# Mutating a minibinder against an HTH cro/C1-type domain-containing protein

Target sequence: MPIIVNLDVMMAKRKISLGELAEKIDLTPANLSILKTGKAKAIRFSTLEAICKELDCQSGDILEYREENE

Starting binder sequence: GSIEKIADKLDASEDLDAATLYDAVVEVTGVTEDFDVDDDGLLAKLFNAAADKANDTDEQKKALKNVGDVLAANNDDDSKGIDTVRKSKDALS

Computed backbone of the complex, before any changes:
Amino acid sequence: MPIIVNLDVMMAKRKISLGELAEKIDLTPANLSILKTGKAKAIRFSTLEAICKELDCQSGDILEYREENE
Amino acid sequence: GSIEKIADKLDASEDLDAATLYDAVVEVTGVTEDFDVDDDGLLAKLFNAAADKANDTDEQKKALKNVGDVLAANNDDDSKGIDTVRKSKDALS
């Protein structure tokens, strides 16, 4: 079962645009877009930390494992 | 060829961004590289990998590599990548 990326949910809750977040965490808009759409295969802990700091959330708010059958 | 197919997918897309460009390249060329979201030049690397894997003419593969070169020179600016795909389509037609 894939890891679900809920970055779009948290960005909506915090009303922050993709370009705005990318600037704040020093990631290209291209790479952040790829993360947001669930296409990334890996993420560094430092990047995850920066996202959580900017979005005032926990890592479990960004990355979610979902079981089969849903 | 590959450039035209990628351009067509971009033209059919409602939103033109890095994710759209990424998907178009993967769908057309079948590239399967495992890219880390923290990789410098992710889109440039995607196009270089696509050029290697595409079942296409040398002319088409060279065009894919050129898009990668433009992306690398422009800090992976997806707008410039999309623009270069479209210009390459025109040049190859």

All structures and binding effects described here are computed predictions, not measurements.

## Asp36→Pro

Q: Is the Asp36→Pro variant predicted to bind better than the starting design?

A: Yes, predicted better. The starting design has no reliable bound pose, whereas this variant rests Pro36, in a binder loop, against target Arg44. Proline may help here by stiffening the loop. This variant becomes the baseline.

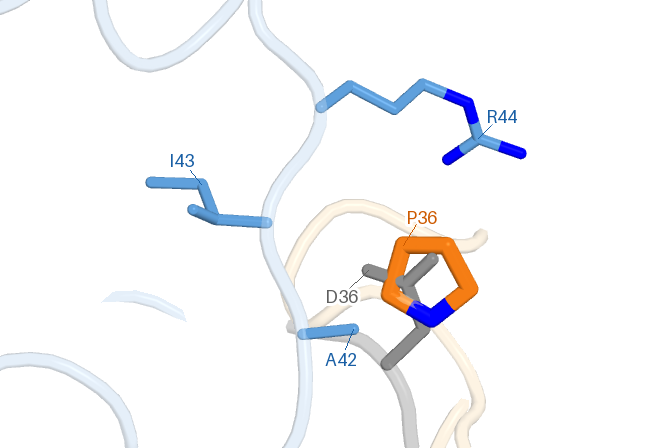
Asp36→Pro beside target Ala42, Ile43 and Arg44, with the old side chain gray, the new one orange and target residues blue. In every panel, a dashed line is a polar contact in that particular model; a bond that most other predictions lack is treated as absent in the text.

## Ala18→Gly/Tyr22→Val

Q: Will Ala18→Gly/Tyr22→Val let the binder engage the target more strongly?

A: No, less strongly, as modelled. Both mutations shrink residues in the binder's second helix. Ala18 packs against target Ala30 and Ile34, which glycine only grazes. Val22 keeps tyrosine's contact with target Ile34 but loses Lys39, and binder Ala19 leaves Ile34.

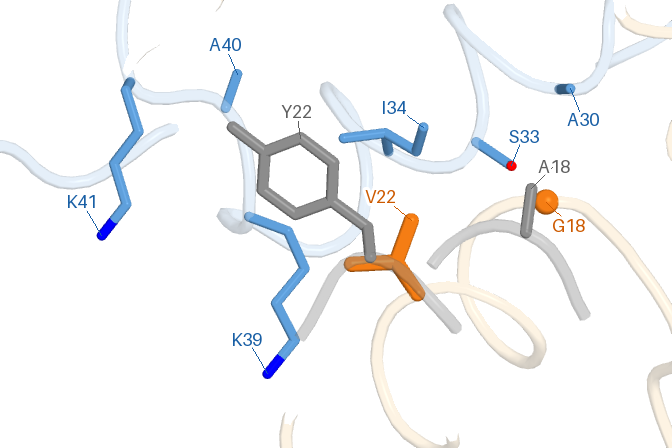
Ala18→Gly/Tyr22→Val near target Ala30, Ile34 and Lys39.

## Tyr22→Val

Q: Is Tyr22→Val alone a help, a hindrance, or neither?

A: A predicted hindrance. Tyr22 lies against target Ile34 and Lys39, and with valine the binder cannot be placed reliably. This baseline's pose seems to depend on the aromatic ring's reach.

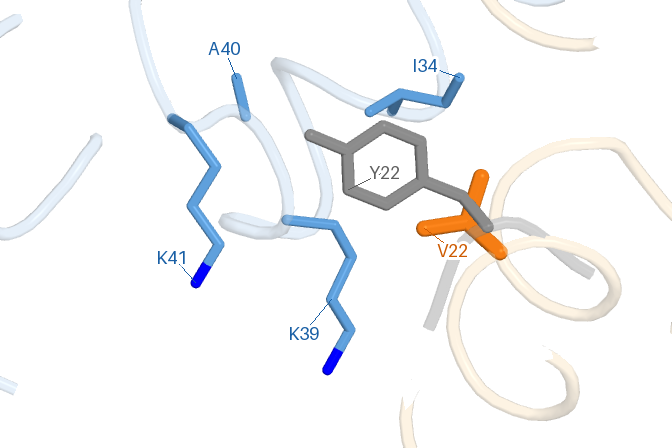
Tyr22→Val near target Ile34 and Lys39.

## Asp17→Thr/Ala19→Asp/Pro36→Asp/Leu42→Val

Q: Which label fits Asp17→Thr/Ala19→Asp/Pro36→Asp/Leu42→Val: beneficial, detrimental, or neutral?

A: Detrimental, by prediction. Asp19 gains a salt bridge to target Lys39, and Val42 a backbone hydrogen bond to target Asn31. However, binder residues 19 and 37 lose their packing on target Ile34, position 36 trades target Arg44 for Ala42, and position 17 stops brushing target Ser33. Lost packing may outweigh the new bonds, though no single mutation can be blamed.

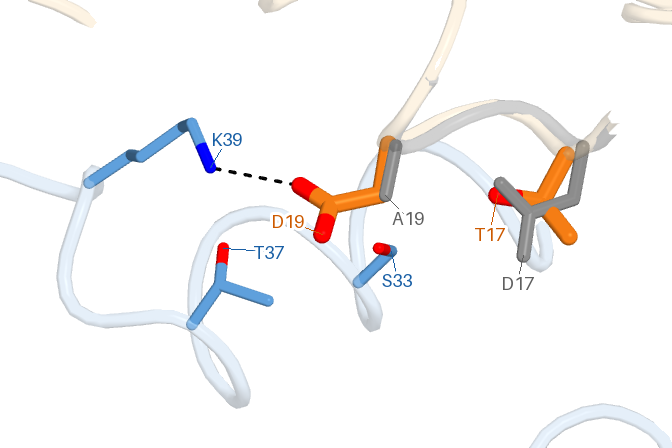
Asp17→Thr/Ala19→Asp near target Ser33, Thr37 and Lys39, with the old binder overlaid on the new pose.

## Ala18→Gly/Ala19→Asp/Tyr22→Val/Pro36→Asp

Q: Is Ala18→Gly/Ala19→Asp/Tyr22→Val/Pro36→Asp predicted to give the better binder?

A: Yes, predicted far better, and the pose shifts. Position 19 leaves target Ile34 and Thr37 to pack against Leu18 and Ser33, hydrogen-bond to Ser33 and form a salt bridge with Lys36. Binder Asp23 switches its salt bridge from target Lys39 to Lys36. Val22 settles on target Ala30 and Ser33, Gly18 skims Pro29 and Ala30, and position 36 moves from Arg44 to Ala42.

Each mutation has already appeared in a losing variant, so their effects seem to depend on one another. Smaller residues at 18 and 22 may let the helix sit where both of these aspartates reach the positive charge of target Lys36. This is the new baseline.

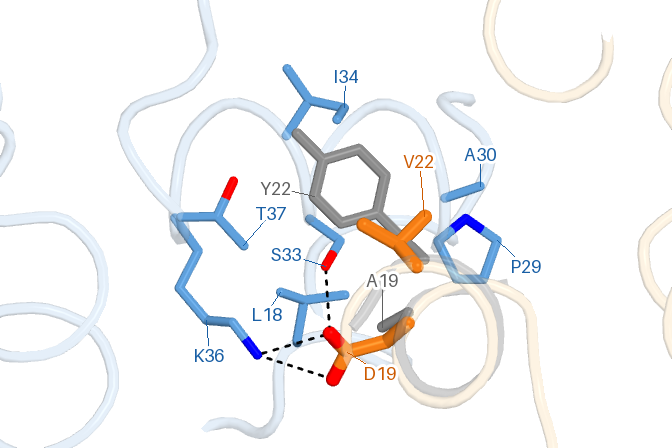
Ala19→Asp/Tyr22→Val near target Leu18, Ala30, Ser33 and Lys36, with the old binder overlaid on the new pose.

## Phe35→Ala/Leu42→Thr

Q: Will Phe35→Ala/Leu42→Thr strengthen the binder's hold?

A: No, the predicted hold is far weaker, and no dependable pose emerges. In the baseline, loop residue Phe35 and third-helix Leu42 both cover target Ile34. Smaller or more polar replacements probably expose this hydrophobic patch, though their effects cannot be separated.

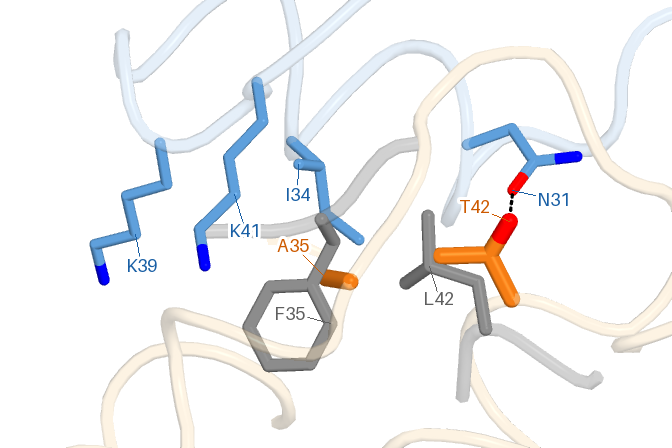
Phe35→Ala/Leu42→Thr near target Asn31, Ile34, Lys39 and Lys41.

## Asp36→Tyr

Q: What is the verdict on Asp36→Tyr: help, hindrance, or neither?

A: A large predicted hindrance. Asp36 sits against target Ala42, and tyrosine leaves the pose unresolved. Aspartate and proline are both compact, so a bulky ring may crowd this part of the loop.

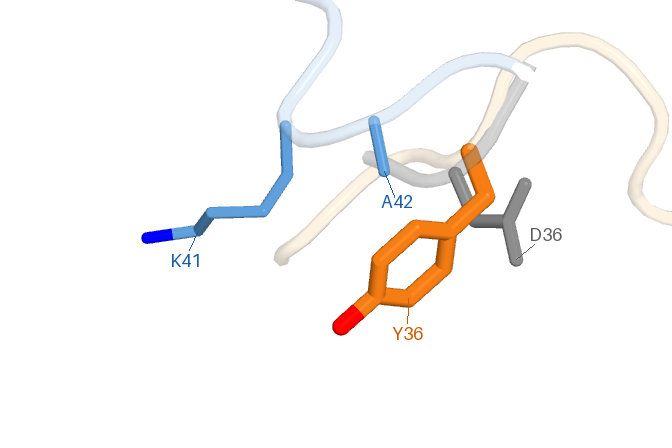
Asp36→Tyr beside target Lys41 and Ala42.

## Asp23→Pro/Phe35→Ile

Q: Is Asp23→Pro/Phe35→Ile beneficial, detrimental, or neutral?

A: Strongly detrimental in the prediction, with no settled pose. Proline removes Asp23's salt bridge to target Lys36 and may distort the second helix. Isoleucine is hydrophobic but may not fit target Ile34 as Phe35 does. Either mutation could be responsible.

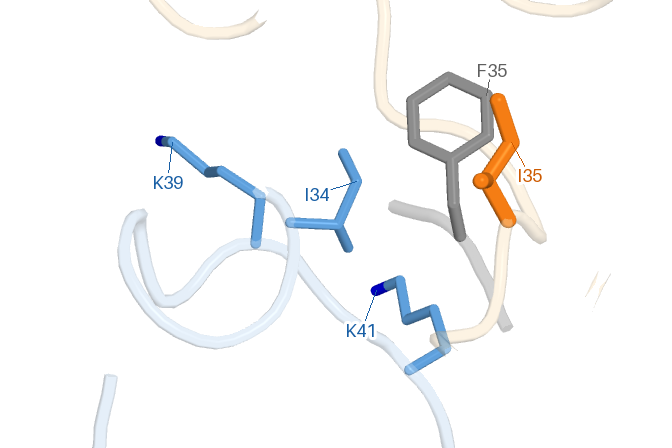
Phe35→Ile near target Ile34, Lys39 and Lys41.

## Thr20→Lys/Glu33→Gly

Q: Is the Thr20→Lys/Glu33→Gly variant predicted to be the better binder?

A: Yes, predicted better. Loop residue Glu33 only brushes target Lys39, whereas Gly33's backbone hydrogen-bonds to Lys41. Binder Phe35 exchanges its backbone bond with target Lys39 for one with Ala42, while binder Asp34 loses its packing. Glycine's flexibility may permit this rearrangement. Helix position 20 makes no lasting contact either way, but could contribute indirectly. Both mutations join the baseline.

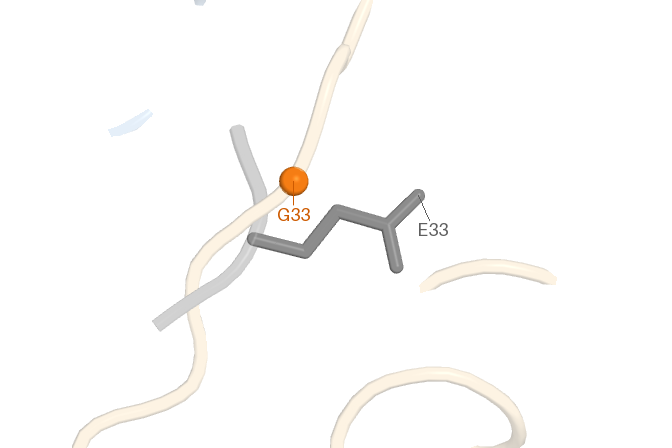
Glu33→Gly, with no target residue near enough to draw.

## Val37→Asn

Q: Will Val37→Asn let the binder engage more strongly?

A: No, far less strongly, as computed, and the pose becomes uncertain. Loop residue Val37 nestles against target Leu35 and Ile43 while its backbone bonds to Asn31 and Ala42. Asparagine is similar in size, so its polarity is the likely problem among these hydrophobic side chains.

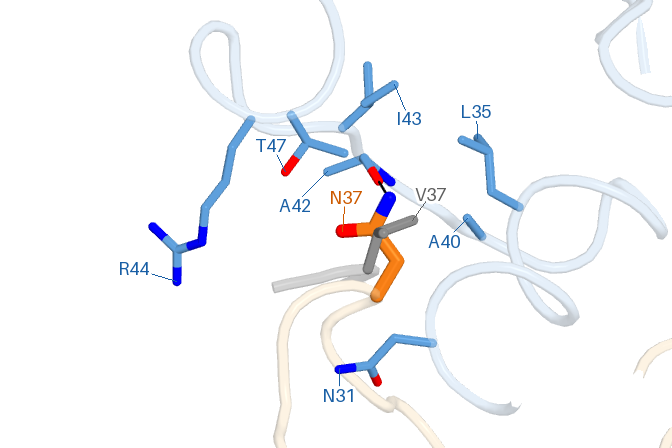
Val37→Asn near target Asn31, Leu35, Ala42 and Ile43.

## Val22→Met/Asp38→Trp

Q: Does Val22→Met/Asp38→Trp help binding, hinder it, or neither?

A: It is predicted to hinder greatly, leaving no credible pose. Loop residue Asp38 hydrogen-bonds to target Thr47 and the backbone of Arg44, and tryptophan cannot accept such bonds as a carboxylate does. Methionine may also be too long for Val22's seat on target Ala30, Ser33 and Ile34.

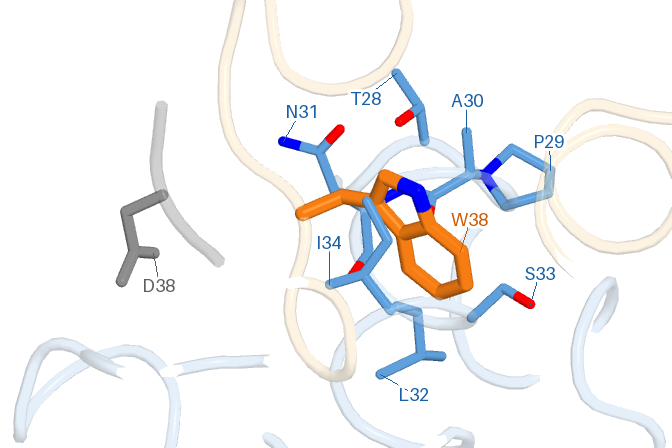
Asp38→Trp overlaid on the earlier pose, with target Thr28 through Ile34.

## Gly18→Trp/Val26→Tyr

Q: Which describes Gly18→Trp/Val26→Tyr: beneficial, detrimental, or neutral?

A: Strongly detrimental, as modelled. Trp18 turns glycine's glancing contact into packing on target Leu18, Pro29 and Ala30. Further along the helix, position 26 still touches target Lys39, which gains a salt bridge from binder Asp23. Yet binder Asp19 loses its packing on target Leu18 and Ser33, and binder Val22 leaves Ala30. The added bulk may lever the helix out of place.

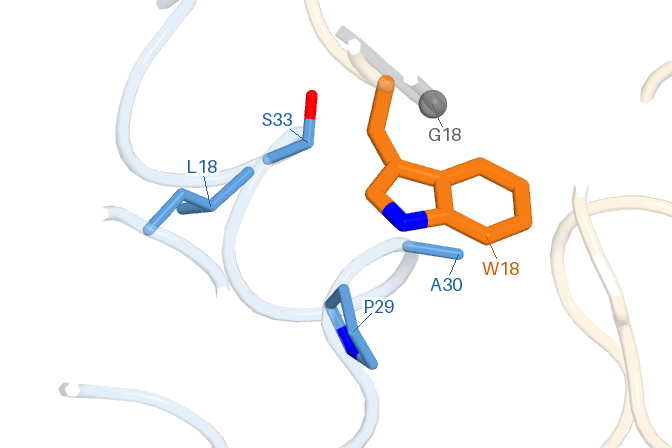
Gly18→Trp near target Leu18, Pro29, Ala30 and Ser33, with the old binder overlaid on the new pose.

## Gly18→Ala/Val22→Tyr

Q: Is Gly18→Ala/Val22→Tyr predicted to improve on the baseline?

A: No, predicted far worse, with no clear placement. These original residues are preferred before the pose shift, but Gly18 now skims target Pro29 and Ala30, and Val22 fits against Ala30, Ser33 and Ile34. The shifted helix probably lacks room for the larger pair.

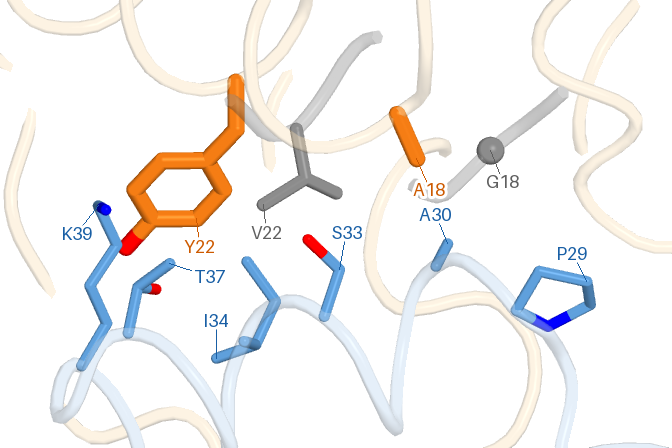
Gly18→Ala/Val22→Tyr near target Pro29, Ala30, Ser33 and Ile34.

## Thr32→Asp/Asp76→Asn

Q: Will Thr32→Asp/Asp76→Asn make the binder engage more strongly?

A: Yes, more strongly, by prediction. Loop residue Thr32 scarcely reaches target Lys39, while Asp32 forms a salt bridge with Lys41. Position 76, in another loop, has no persistent contact before or after, but nearby binder Asp78 gains a hydrogen bond to target Ala30's backbone. Either gain could matter, and both mutations enter the baseline.

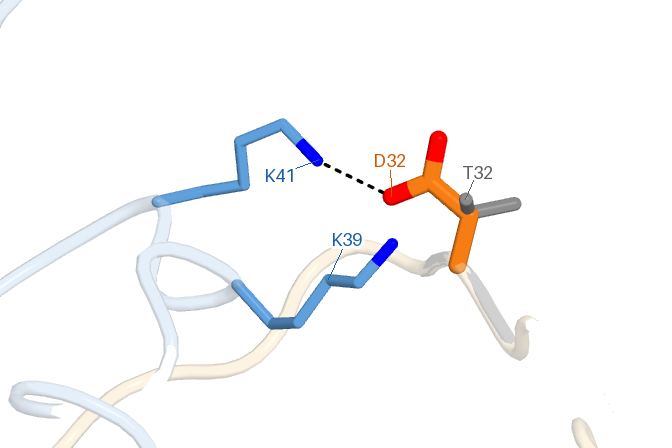
Thr32→Asp beside target Lys39 and Lys41.

## Phe35→Asp/Ala91→Ser

Q: Is Phe35→Asp/Ala91→Ser a help, a hindrance, or neither?

A: A large predicted hindrance, without a trustworthy pose. Phe35 lies against target Ile34 and Lys39, whereas fifth-helix Ala91 has no stable contact. Replacing the hydrophobic ring with a charge is the likelier cause, although it is not tested alone.

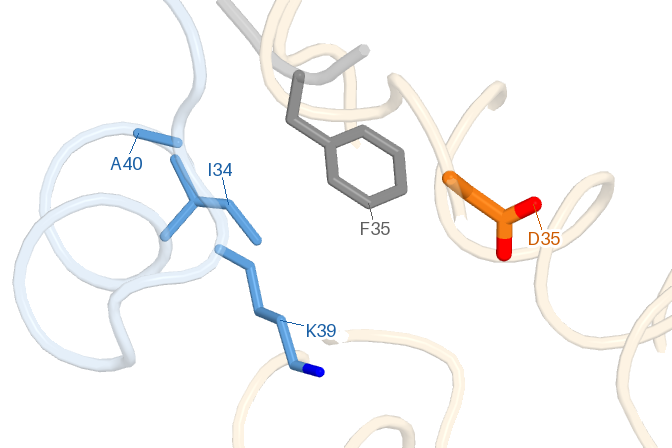
Phe35→Asp overlaid on the earlier pose, near target Ile34, Lys39 and Ala40.

## Asp15→Glu

Q: Should Asp15→Glu be called beneficial, detrimental, or neutral?

A: Neutral, as predicted. This loop position keeps its charge, and neither residue holds on to the target. Binder Leu46 gains contact with target Ile34 without evident benefit, so the baseline keeps Asp15.

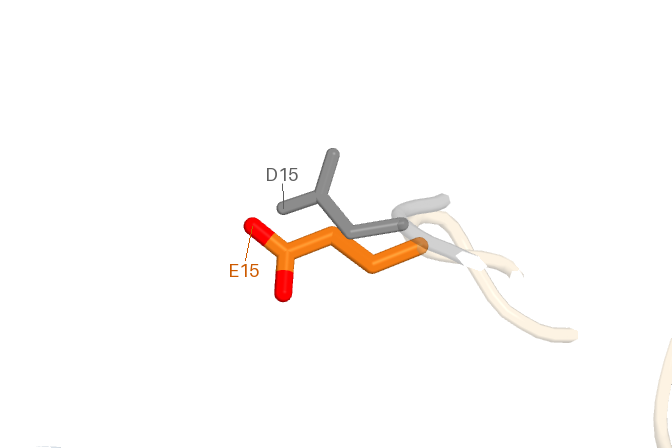
Asp15→Glu, with no target residue near enough to draw.

## Val22→Thr/Gly30→Gln/Gly33→Glu/Leu43→Tyr

Q: Is Val22→Thr/Gly30→Gln/Gly33→Glu/Leu43→Tyr predicted to give the better binder?

A: No, predicted far worse, and its placement is unreliable. Threonine adds polarity beside target Ile34, and tyrosine adds bulk where third-helix Leu43 meets target Ala30. Replacing the glycines may also restrict the loop near target Lys39 and Lys41. The individual effects remain unknown.

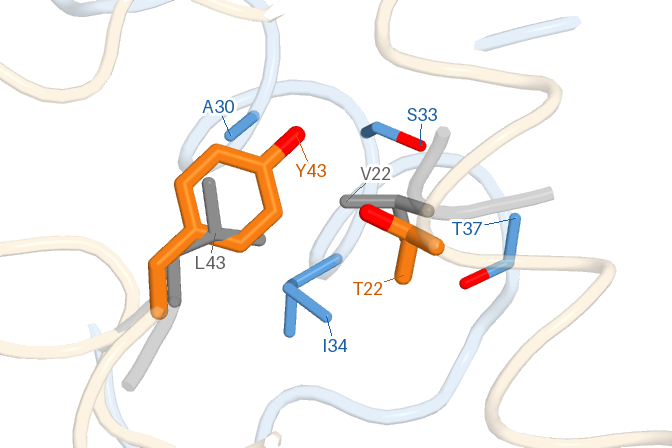
Val22→Thr/Leu43→Tyr near target Ala30, Ser33, Ile34 and Thr37.

## The final design

The best design carries Ala18→Gly/Ala19→Asp/Thr20→Lys/Tyr22→Val/Thr32→Asp/Glu33→Gly/Asp76→Asn, with position 36 back at aspartate. It has a confidently modelled interface and is predicted to bind far better than the start.

Final sequence: GSIEKIADKLDASEDLDGDKLVDAVVEVTGVDGDFDVDDDGLLAKLFNAAADKANDTDEQKKALKNVGDVLAANNNDDSKGIDTVRKSKDALS

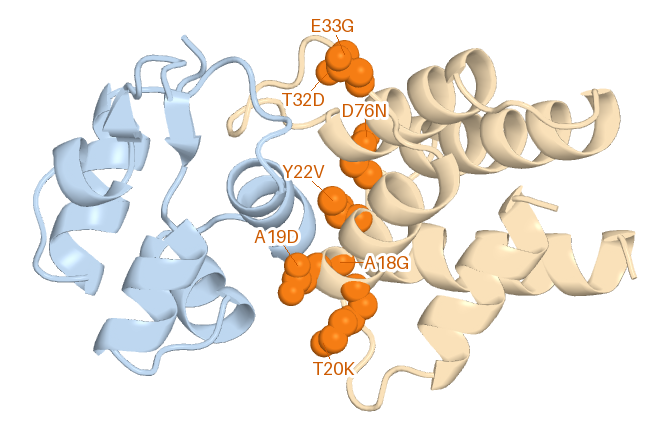
The final complex, with the target pale blue, the binder pale orange and side chains that differ from the start as orange spheres.

## What this target wants

In the binder's second helix, the predictions favor Gly18 and compact Val22 together with Asp19 and Asp23, which pair with target Lys36. In the following loop, they favor acidic Asp32 and flexible Gly33 beside target Lys41, a compact residue at 36, and Asp38 bonding to target Arg44 and Thr47.

They also favor hydrophobic Phe35 and Leu42 over target Ile34, and Val37 against target Leu35 and Ile43, with the loop's backbone paired to target Lys41 and Ala42. In this pose, they argue against bulk at binder positions 18, 22, 36 and 38, polar residues at 35, 37 and 42, and proline at 23. Most of these preferences come from combined mutations, so the clearest warnings are those against tyrosine at 36 and asparagine at 37.